The binder covered a largely nonpolar surface of Rv1276c, an uncharacterized protein from Mycobacterium tuberculosis. Short helices and their connecting loops presented proline, alanine and branched aliphatic side chains, interspersed with exposed backbone groups. An 86-residue minibinder met them with its third and fourth helices.

Target sequence: MRHAKSAYPDGIADHDRPLAPRGIREAGLAGGWLRANLPAVDAVLCSTATRARQTLAHTGIDAPARYAERLYGAAPGTVIEEINRVGDNVTTLLVVGHEPTTSALAIVLASISGTDAAVAERISEKFPTSGIAVLRVAGHWADVEPGCAALVGFHVPR

Starting binder: SSDEIIEFLESSIEKAESEKEKAELREFYEKVKFVKDDDEESLVEILKALFILGIRASEEKDEKYLELLRELKEIVVRMFDEGGRR

A model of the two together, with the target as the first chain:
Amino acid sequence: MRHAKSAYPDGIADHDRPLAPRGIREAGLAGGWLRANLPAVDAVLCSTATRARQTLAHTGIDAPARYAERLYGAAPGTVIEEINRVGDNVTTLLVVGHEPTTSALAIVLASISGTDAAVAERISEKFPTSGIAVLRVAGHWADVEPGCAALVGFHVPR
Amino acid sequence: SSDEIIEFLESSIEKAESEKEKAELREFYEKVKFVKDDDEESLVEILKALFILGIRASEEKDEKYLELLRELKEIVVRMFDEGGRR
């Protein structure tokens, strides 16, 4: 999931920029969509950026969250390293991060044979704030690697 | 590295059997020949382009072209991960 729409108040460092009012509303819509359309999220990896933390909070997801500074401006391989540390008791993982990493990660993890062409087109055009890419992963989190997943959905709460 | 992807593309264009595939690879070559491994936005656009080409090649059941696109993806992923460590 990409963090929700942020504000740009004067004198605030990028890491600490909060959500805009629209972003708060859309994070809530994203949380509603996740609960209605997917198995319950039972773990979260979240960037330490204020806008990512606030996005997670406004989703209403009630799951253990790991906040990692490494997820702020991460390369895809860095996010995969954090995913590889996830315990096998987890069945549904939410990752809250930033562009361009969210697009790159979804595409890097996706297998071509497991991907819907319409979903691929949408993600290739734009990954907006509050956007959610859905990937199906088989096996252990420690074995997550490029091309291991099926990219099965893409949702933008509007 | 950018040299690795350029060399791979030049060889792949020469070896491609379809004029459509050659044209796609040449257009891709023009997009990537000046991209550096610390240009994350350009690397993401390259990954997106490779993904779309891969989907189309899969629909056409062109397994040779799919393997070529998978190798290109691996090179670009390495460039992205190496650039992100700086």

All structures and binding outcomes described here came from computation, not experiment. Each round made substitutions in the incumbent, the leading binder at that point, and was judged against it.

## Round 1: K73E

Binder K73, in helix 4, lay against target V108 and hydrogen-bonded to the backbone of I107, V108 and A110. Reversing its charge was predicted to be harmless, and the incumbent stayed. Glutamate only grazed I107 and V108, so the lysine's bonds apparently offered little net benefit.

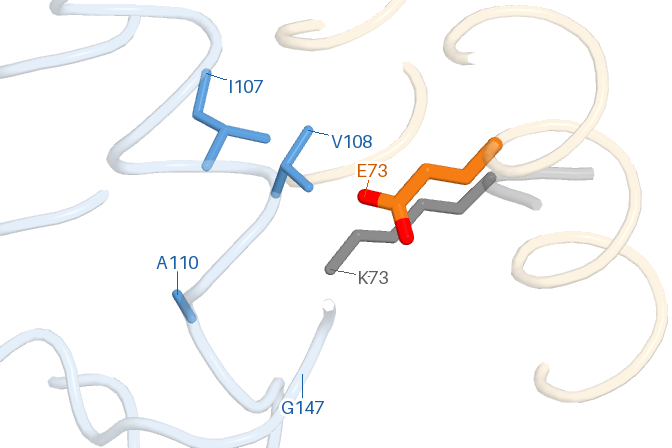
K73E beside target I107, V108 and A110, with the old side chain gray, the new one orange and target residues blue. Throughout, dashed lines are the polar contacts of just the one model drawn; a bond that most other predictions lack is treated as absent in the text.

## Round 2: F80W

Binder F80, in helix 4, rested on target A75, P76 and A104. With tryptophan there, the design was expected to be a stronger binder and became the incumbent. The larger ring kept those partners and reached P100, probably helping because prolines sit well against aromatic faces.

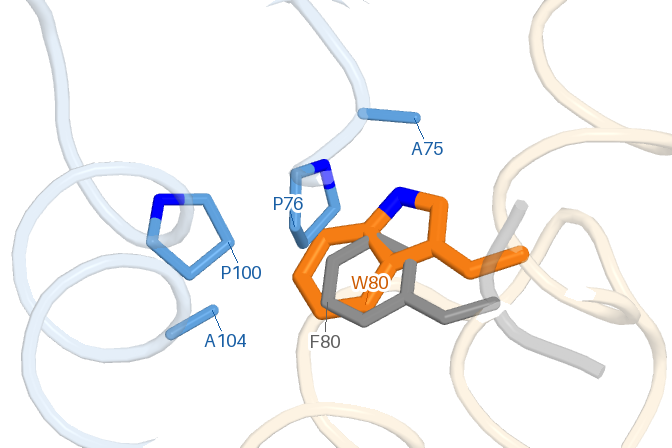
F80W with target A75, P76, P100 and A104.

## Round 3: V44L

In helix 3, binder V44 touched target P100 and A104. Leucine was predicted to stabilize the complex and was carried forward. It extended to S103, while binder F51 picked up target L151, suggesting that the longer side chain improved the nonpolar fit.

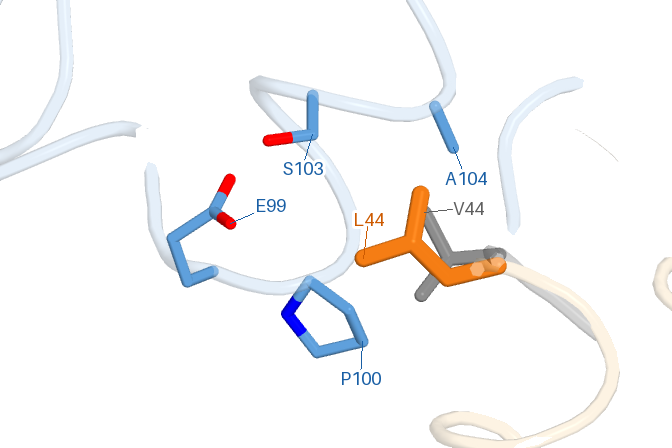
V44L near target P100, S103 and A104.

## Round 4: L66E

Binder L66, in helix 4, leaned on target I112. Glutamate was predicted to be tolerated, but was not kept. It still met I112, perhaps through its methylene groups, leaving the charge facing water.

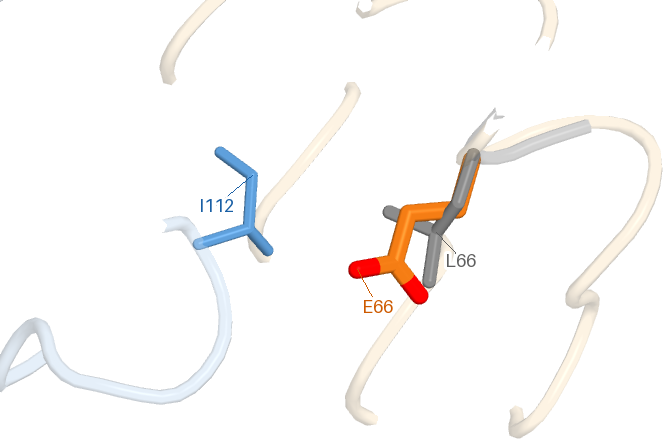
L66E next to target I112.

## Round 5: L44Q, S58L and E74D

Binder L44 covered target P100, S103 and A104, S58 brushed I112, and E74 had no lasting partner. The triple variant was expected to be a much weaker binder and was discarded. Q44 hydrogen-bonded to E99, S103 and the P100 backbone but left A104; L58 met I112 and S113, and D74 skimmed P146. The new bonds may not have repaid the cost of stripping water from an amide, although no substitution could be blamed individually.

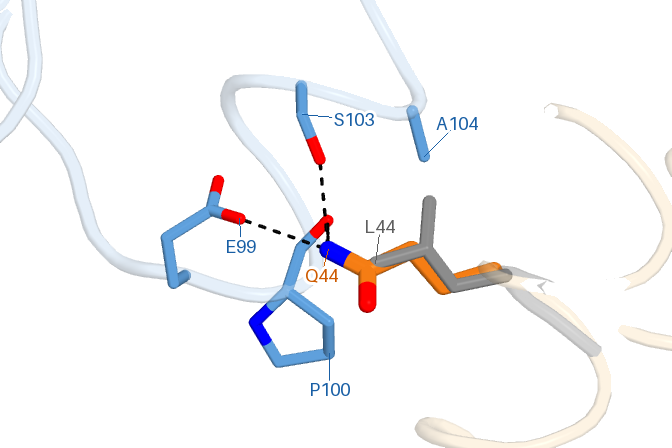
L44Q among target E99, P100, S103 and A104.

## Round 6: E74F

Binder E74, in helix 4, had no persistent hold on the target. Phenylalanine was predicted to be harmless, and the incumbent stood. The ring reached target E145 and P146, but losses along helix 3, including binder L44's contact with P100, may have offset this.

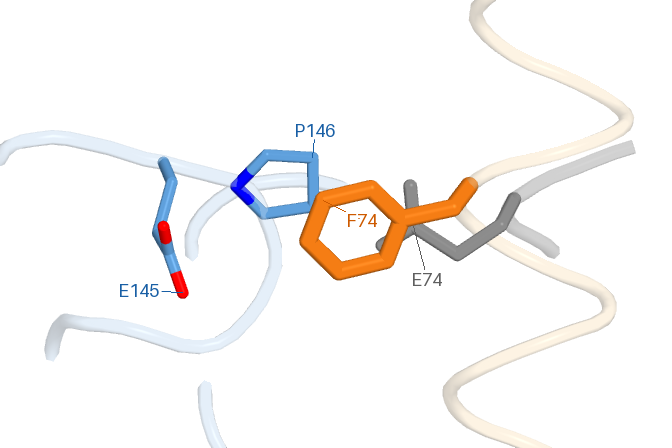
E74F alongside target E145 and P146.

## Round 7: L69M and K73I

Binder L69 did not engage the target, while K73 now hydrogen-bonded to the backbone of target V108. The pair was predicted to be advantageous, and both substitutions entered the incumbent. M69 stayed clear of the target, and I73 settled against V108. Replacing a charge with hydrocarbon beside a valine was the likelier cause, though an indirect effect of M69 remained possible.

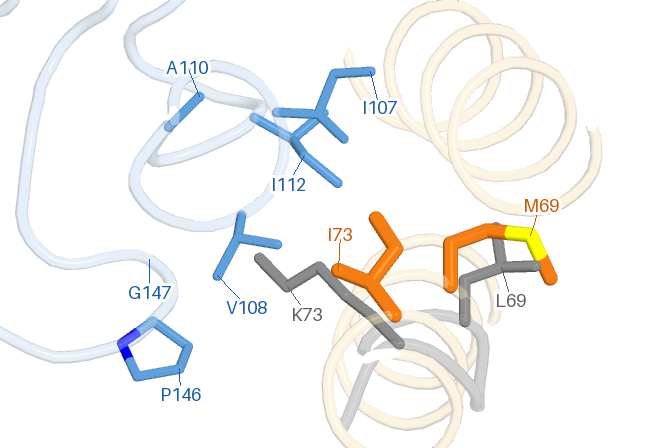
K73I and L69M, with target I107, V108, A110 and I112.

## Round 8: F51S and L66D

Binder F51, in helix 3, nestled among target I107, A110, I112, A120 and L151, and L66 adjoined I112. These substitutions were predicted to destabilize the complex and were dropped. Serine scarcely reached I107 and A120, and aspartate nearly lost I112. Since glutamate had been acceptable at 66, emptying the hydrophobic hollow at 51 probably mattered more, though the shorter aspartate could have contributed.

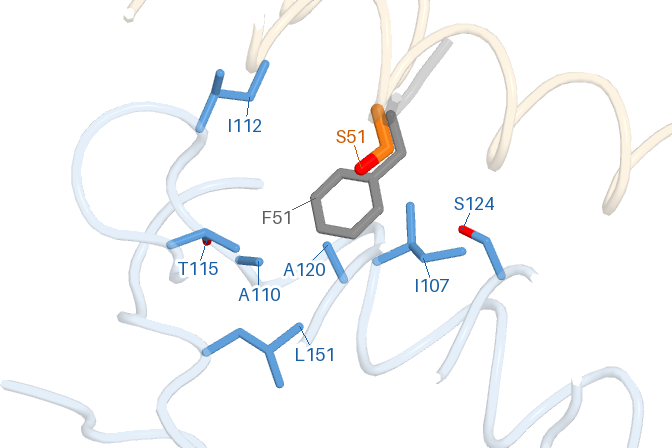
F51S amid target I107, A110, I112, A120 and L151.

## Round 9: F8Y, E40P and W80Q

Binder F8 lay away from the interface in helix 1, E40 touched target P100, and W80 spanned A75, P76, P100 and A104. The combination was predicted to be damaging, so the incumbent remained. Y8 made no contact, P40 still met P100, and Q80 retained only P76. Losing the broad ring was a plausible cause, consistent with round 2, but proline might also have disturbed helix 3.

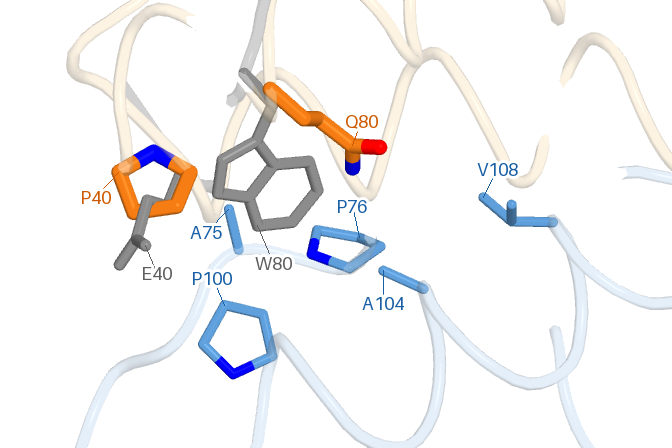
W80Q and E40P, with target A75, P76, P100 and A104.

## Round 10: E59R

Binder E59, in helix 3, only brushed target A117. Arginine was expected to leave binding essentially unchanged and was not adopted. Its contact was equally faint, suggesting that charge mattered little at this edge.

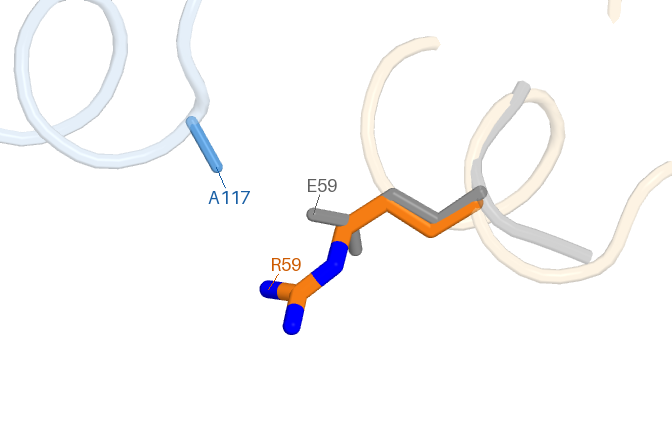
E59R near target A117.

## Round 11: I52M

In helix 3, binder I52 sat against target E121 and S124. The predictions rated methionine harmless, leaving the incumbent in place. The flexible side chain added A120, evidently too little to make a difference by itself.

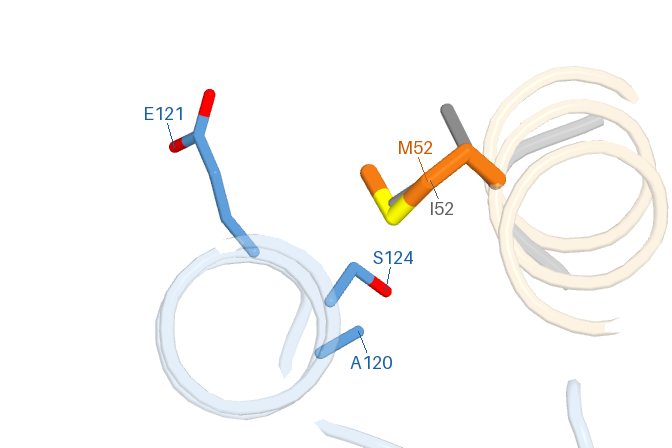
I52M with target A120, E121 and S124.

## Round 12: F51M

Binder F51 occupied the hollow lined by target I107, A110, I112, A120 and L151. Methionine was predicted to be tolerated, though it was not retained. It held only I107 and I112, and binder I55 lost I112 and T115. Set beside round 8, this suggested that a sizeable nonpolar group covering the target's isoleucines sufficed without an aromatic ring.

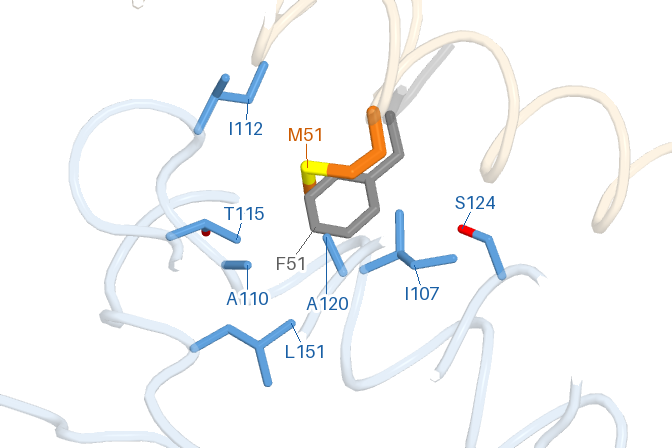
F51M facing target I107, A110, I112, A120 and L151.

## Round 13: I55V, S58K and E74R

Binder I55 contacted target I112, T115, A117 and A120; S58 grazed I112 and S113, and E74 now touched P146. No appreciable change in binding was predicted, and the incumbent continued. V55 kept only A117 and R74 drew back from P146, whereas K58 lay along I112 and S113 and hydrogen-bonded to the T115 backbone. Gains and losses may have cancelled.

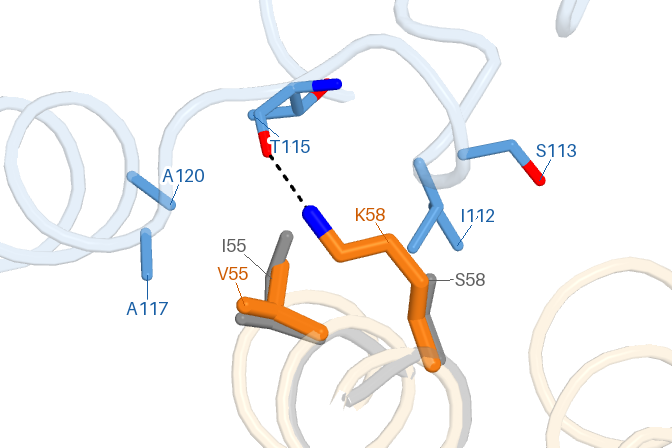
I55V and S58K, with target I112, S113, T115, A117 and A120.

## Round 14: D3E

Binder D3, in helix 1, was remote from the target. Lengthening it to glutamate was predicted to be harmless, and the variant was set aside. It kept its charge and still touched nothing across the interface.

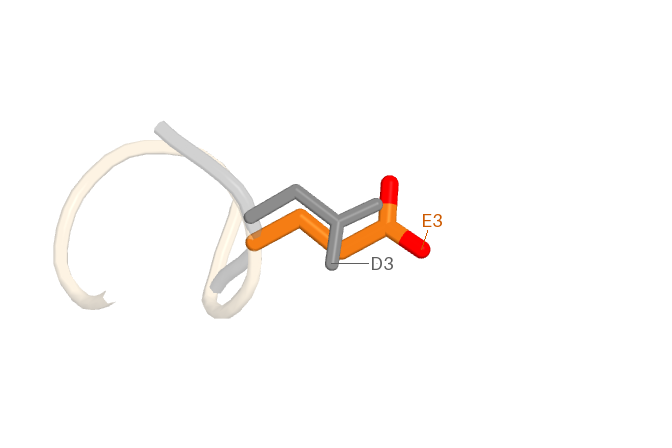
D3E, with no target residue close enough to be drawn.

## Round 15: E40Q

Binder E40, in helix 3, abutted target P100. Glutamine was predicted to be tolerated without displacing the incumbent. The similarly shaped amide preserved the contact, which therefore seemed not to depend on charge.

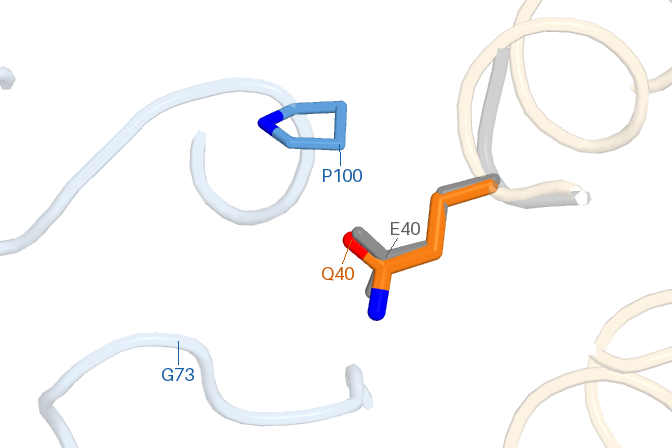
E40Q near target G73 and P100.

## Round 16: I52M, R70Q and E74F

Binder I52 touched target E121 and S124, R70 rested on I112, and E74 on P146. Together the substitutions were predicted to be helpful, and all joined the incumbent. M52 added A120, F74 covered P146 and G147, and Q70 stayed on I112 while hydrogen-bonding to the backbone of A110 and I112. An amide can both donate and accept such bonds, which suits an exposed loop. Because I52M and E74F had each been neutral, R70Q was an attractive explanation, but it was never tested alone and the three may have cooperated.

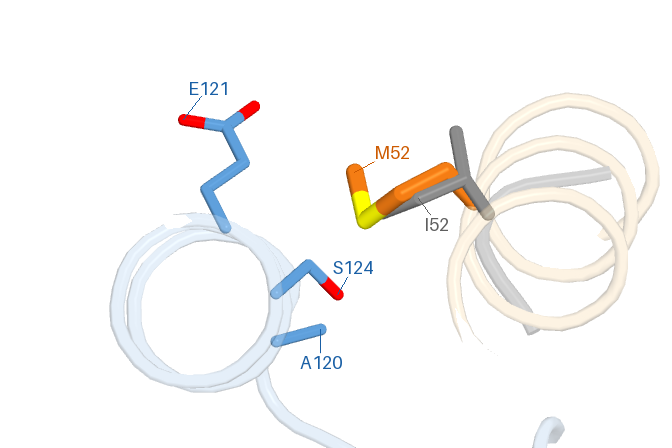
I52M against target A120, E121 and S124.

## Round 17: I55R, L66M and Q70R

Binder I55 lay on target T115, A117 and A120, L66 touched I112, and Q70 bonded to the A110 and I112 backbone. This variant was expected to be a weaker binder and was rejected. R55 hydrogen-bonded to the backbone of I112 and T115 but left A117, M66 kept I112, and R70 barely reached that residue. Losing the glutamine's bonds, crowding a charge into a nonpolar area, or both could have been responsible.

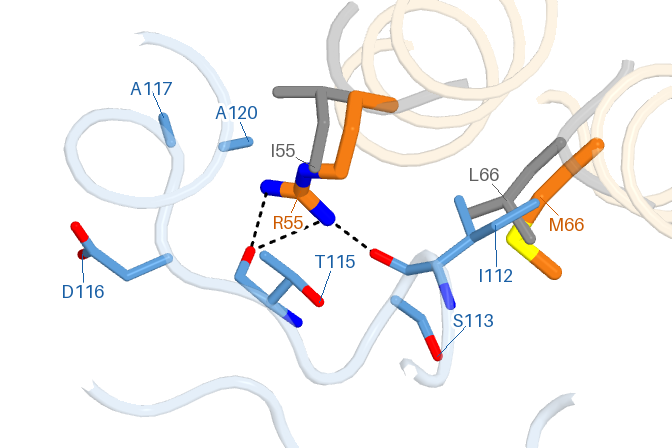
I55R and L66M, with target I112, T115, A117 and A120.

## What the target wanted

The best design overall emerged from round 16 and carried V44L, I52M, L69M, R70Q, K73I, E74F and F80W. It was expected to be a far stronger binder than the starting design, and its interface was modelled with confidence.

Final binder: SSDEIIEFLESSIEKAESEKEKAELREFYEKVKFVKDDDEESLLEILKALFMLGIRASEEKDEKYLELMQELIFIVVRMWDEGGRR

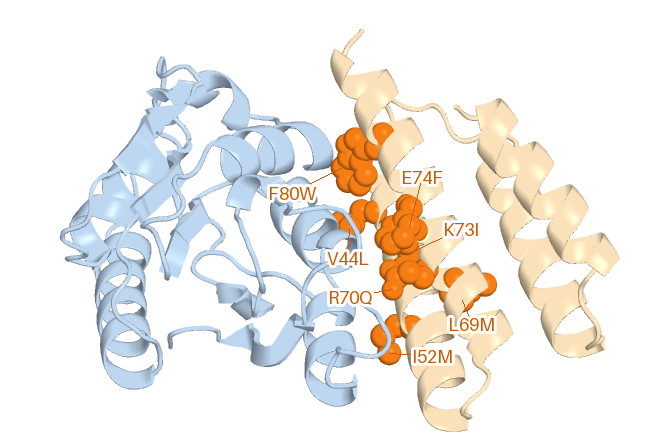
The final complex, with the target pale blue, the binder pale orange and side chains that differ from the start as orange spheres.

The predictions favored broad nonpolar coverage. The clearest preferences were tryptophan at binder position 80, over target P76, P100 and A104, and leucine at 44, against P100, S103 and A104. Position 51 suited a large hydrophobe, phenylalanine or methionine, against target I107 and I112. With evidence only from combinations, the predictions also favored isoleucine at 73 beside target V108, and glutamine at 70 along the A110 to I112 backbone, accompanied by M52 and F74. Binder D81's bond to the target G77 backbone and R85's salt bridge with target E81 completed the polar rim, but went untested.

Binder positions 3, 40, 59 and 66 each accepted a polar or charged substitution. The predictions disfavored combinations that put polar residues at 44, 51 or 80, or arginines at both 55 and 70, and new hydrogen bonds did not rescue those variants where they formed.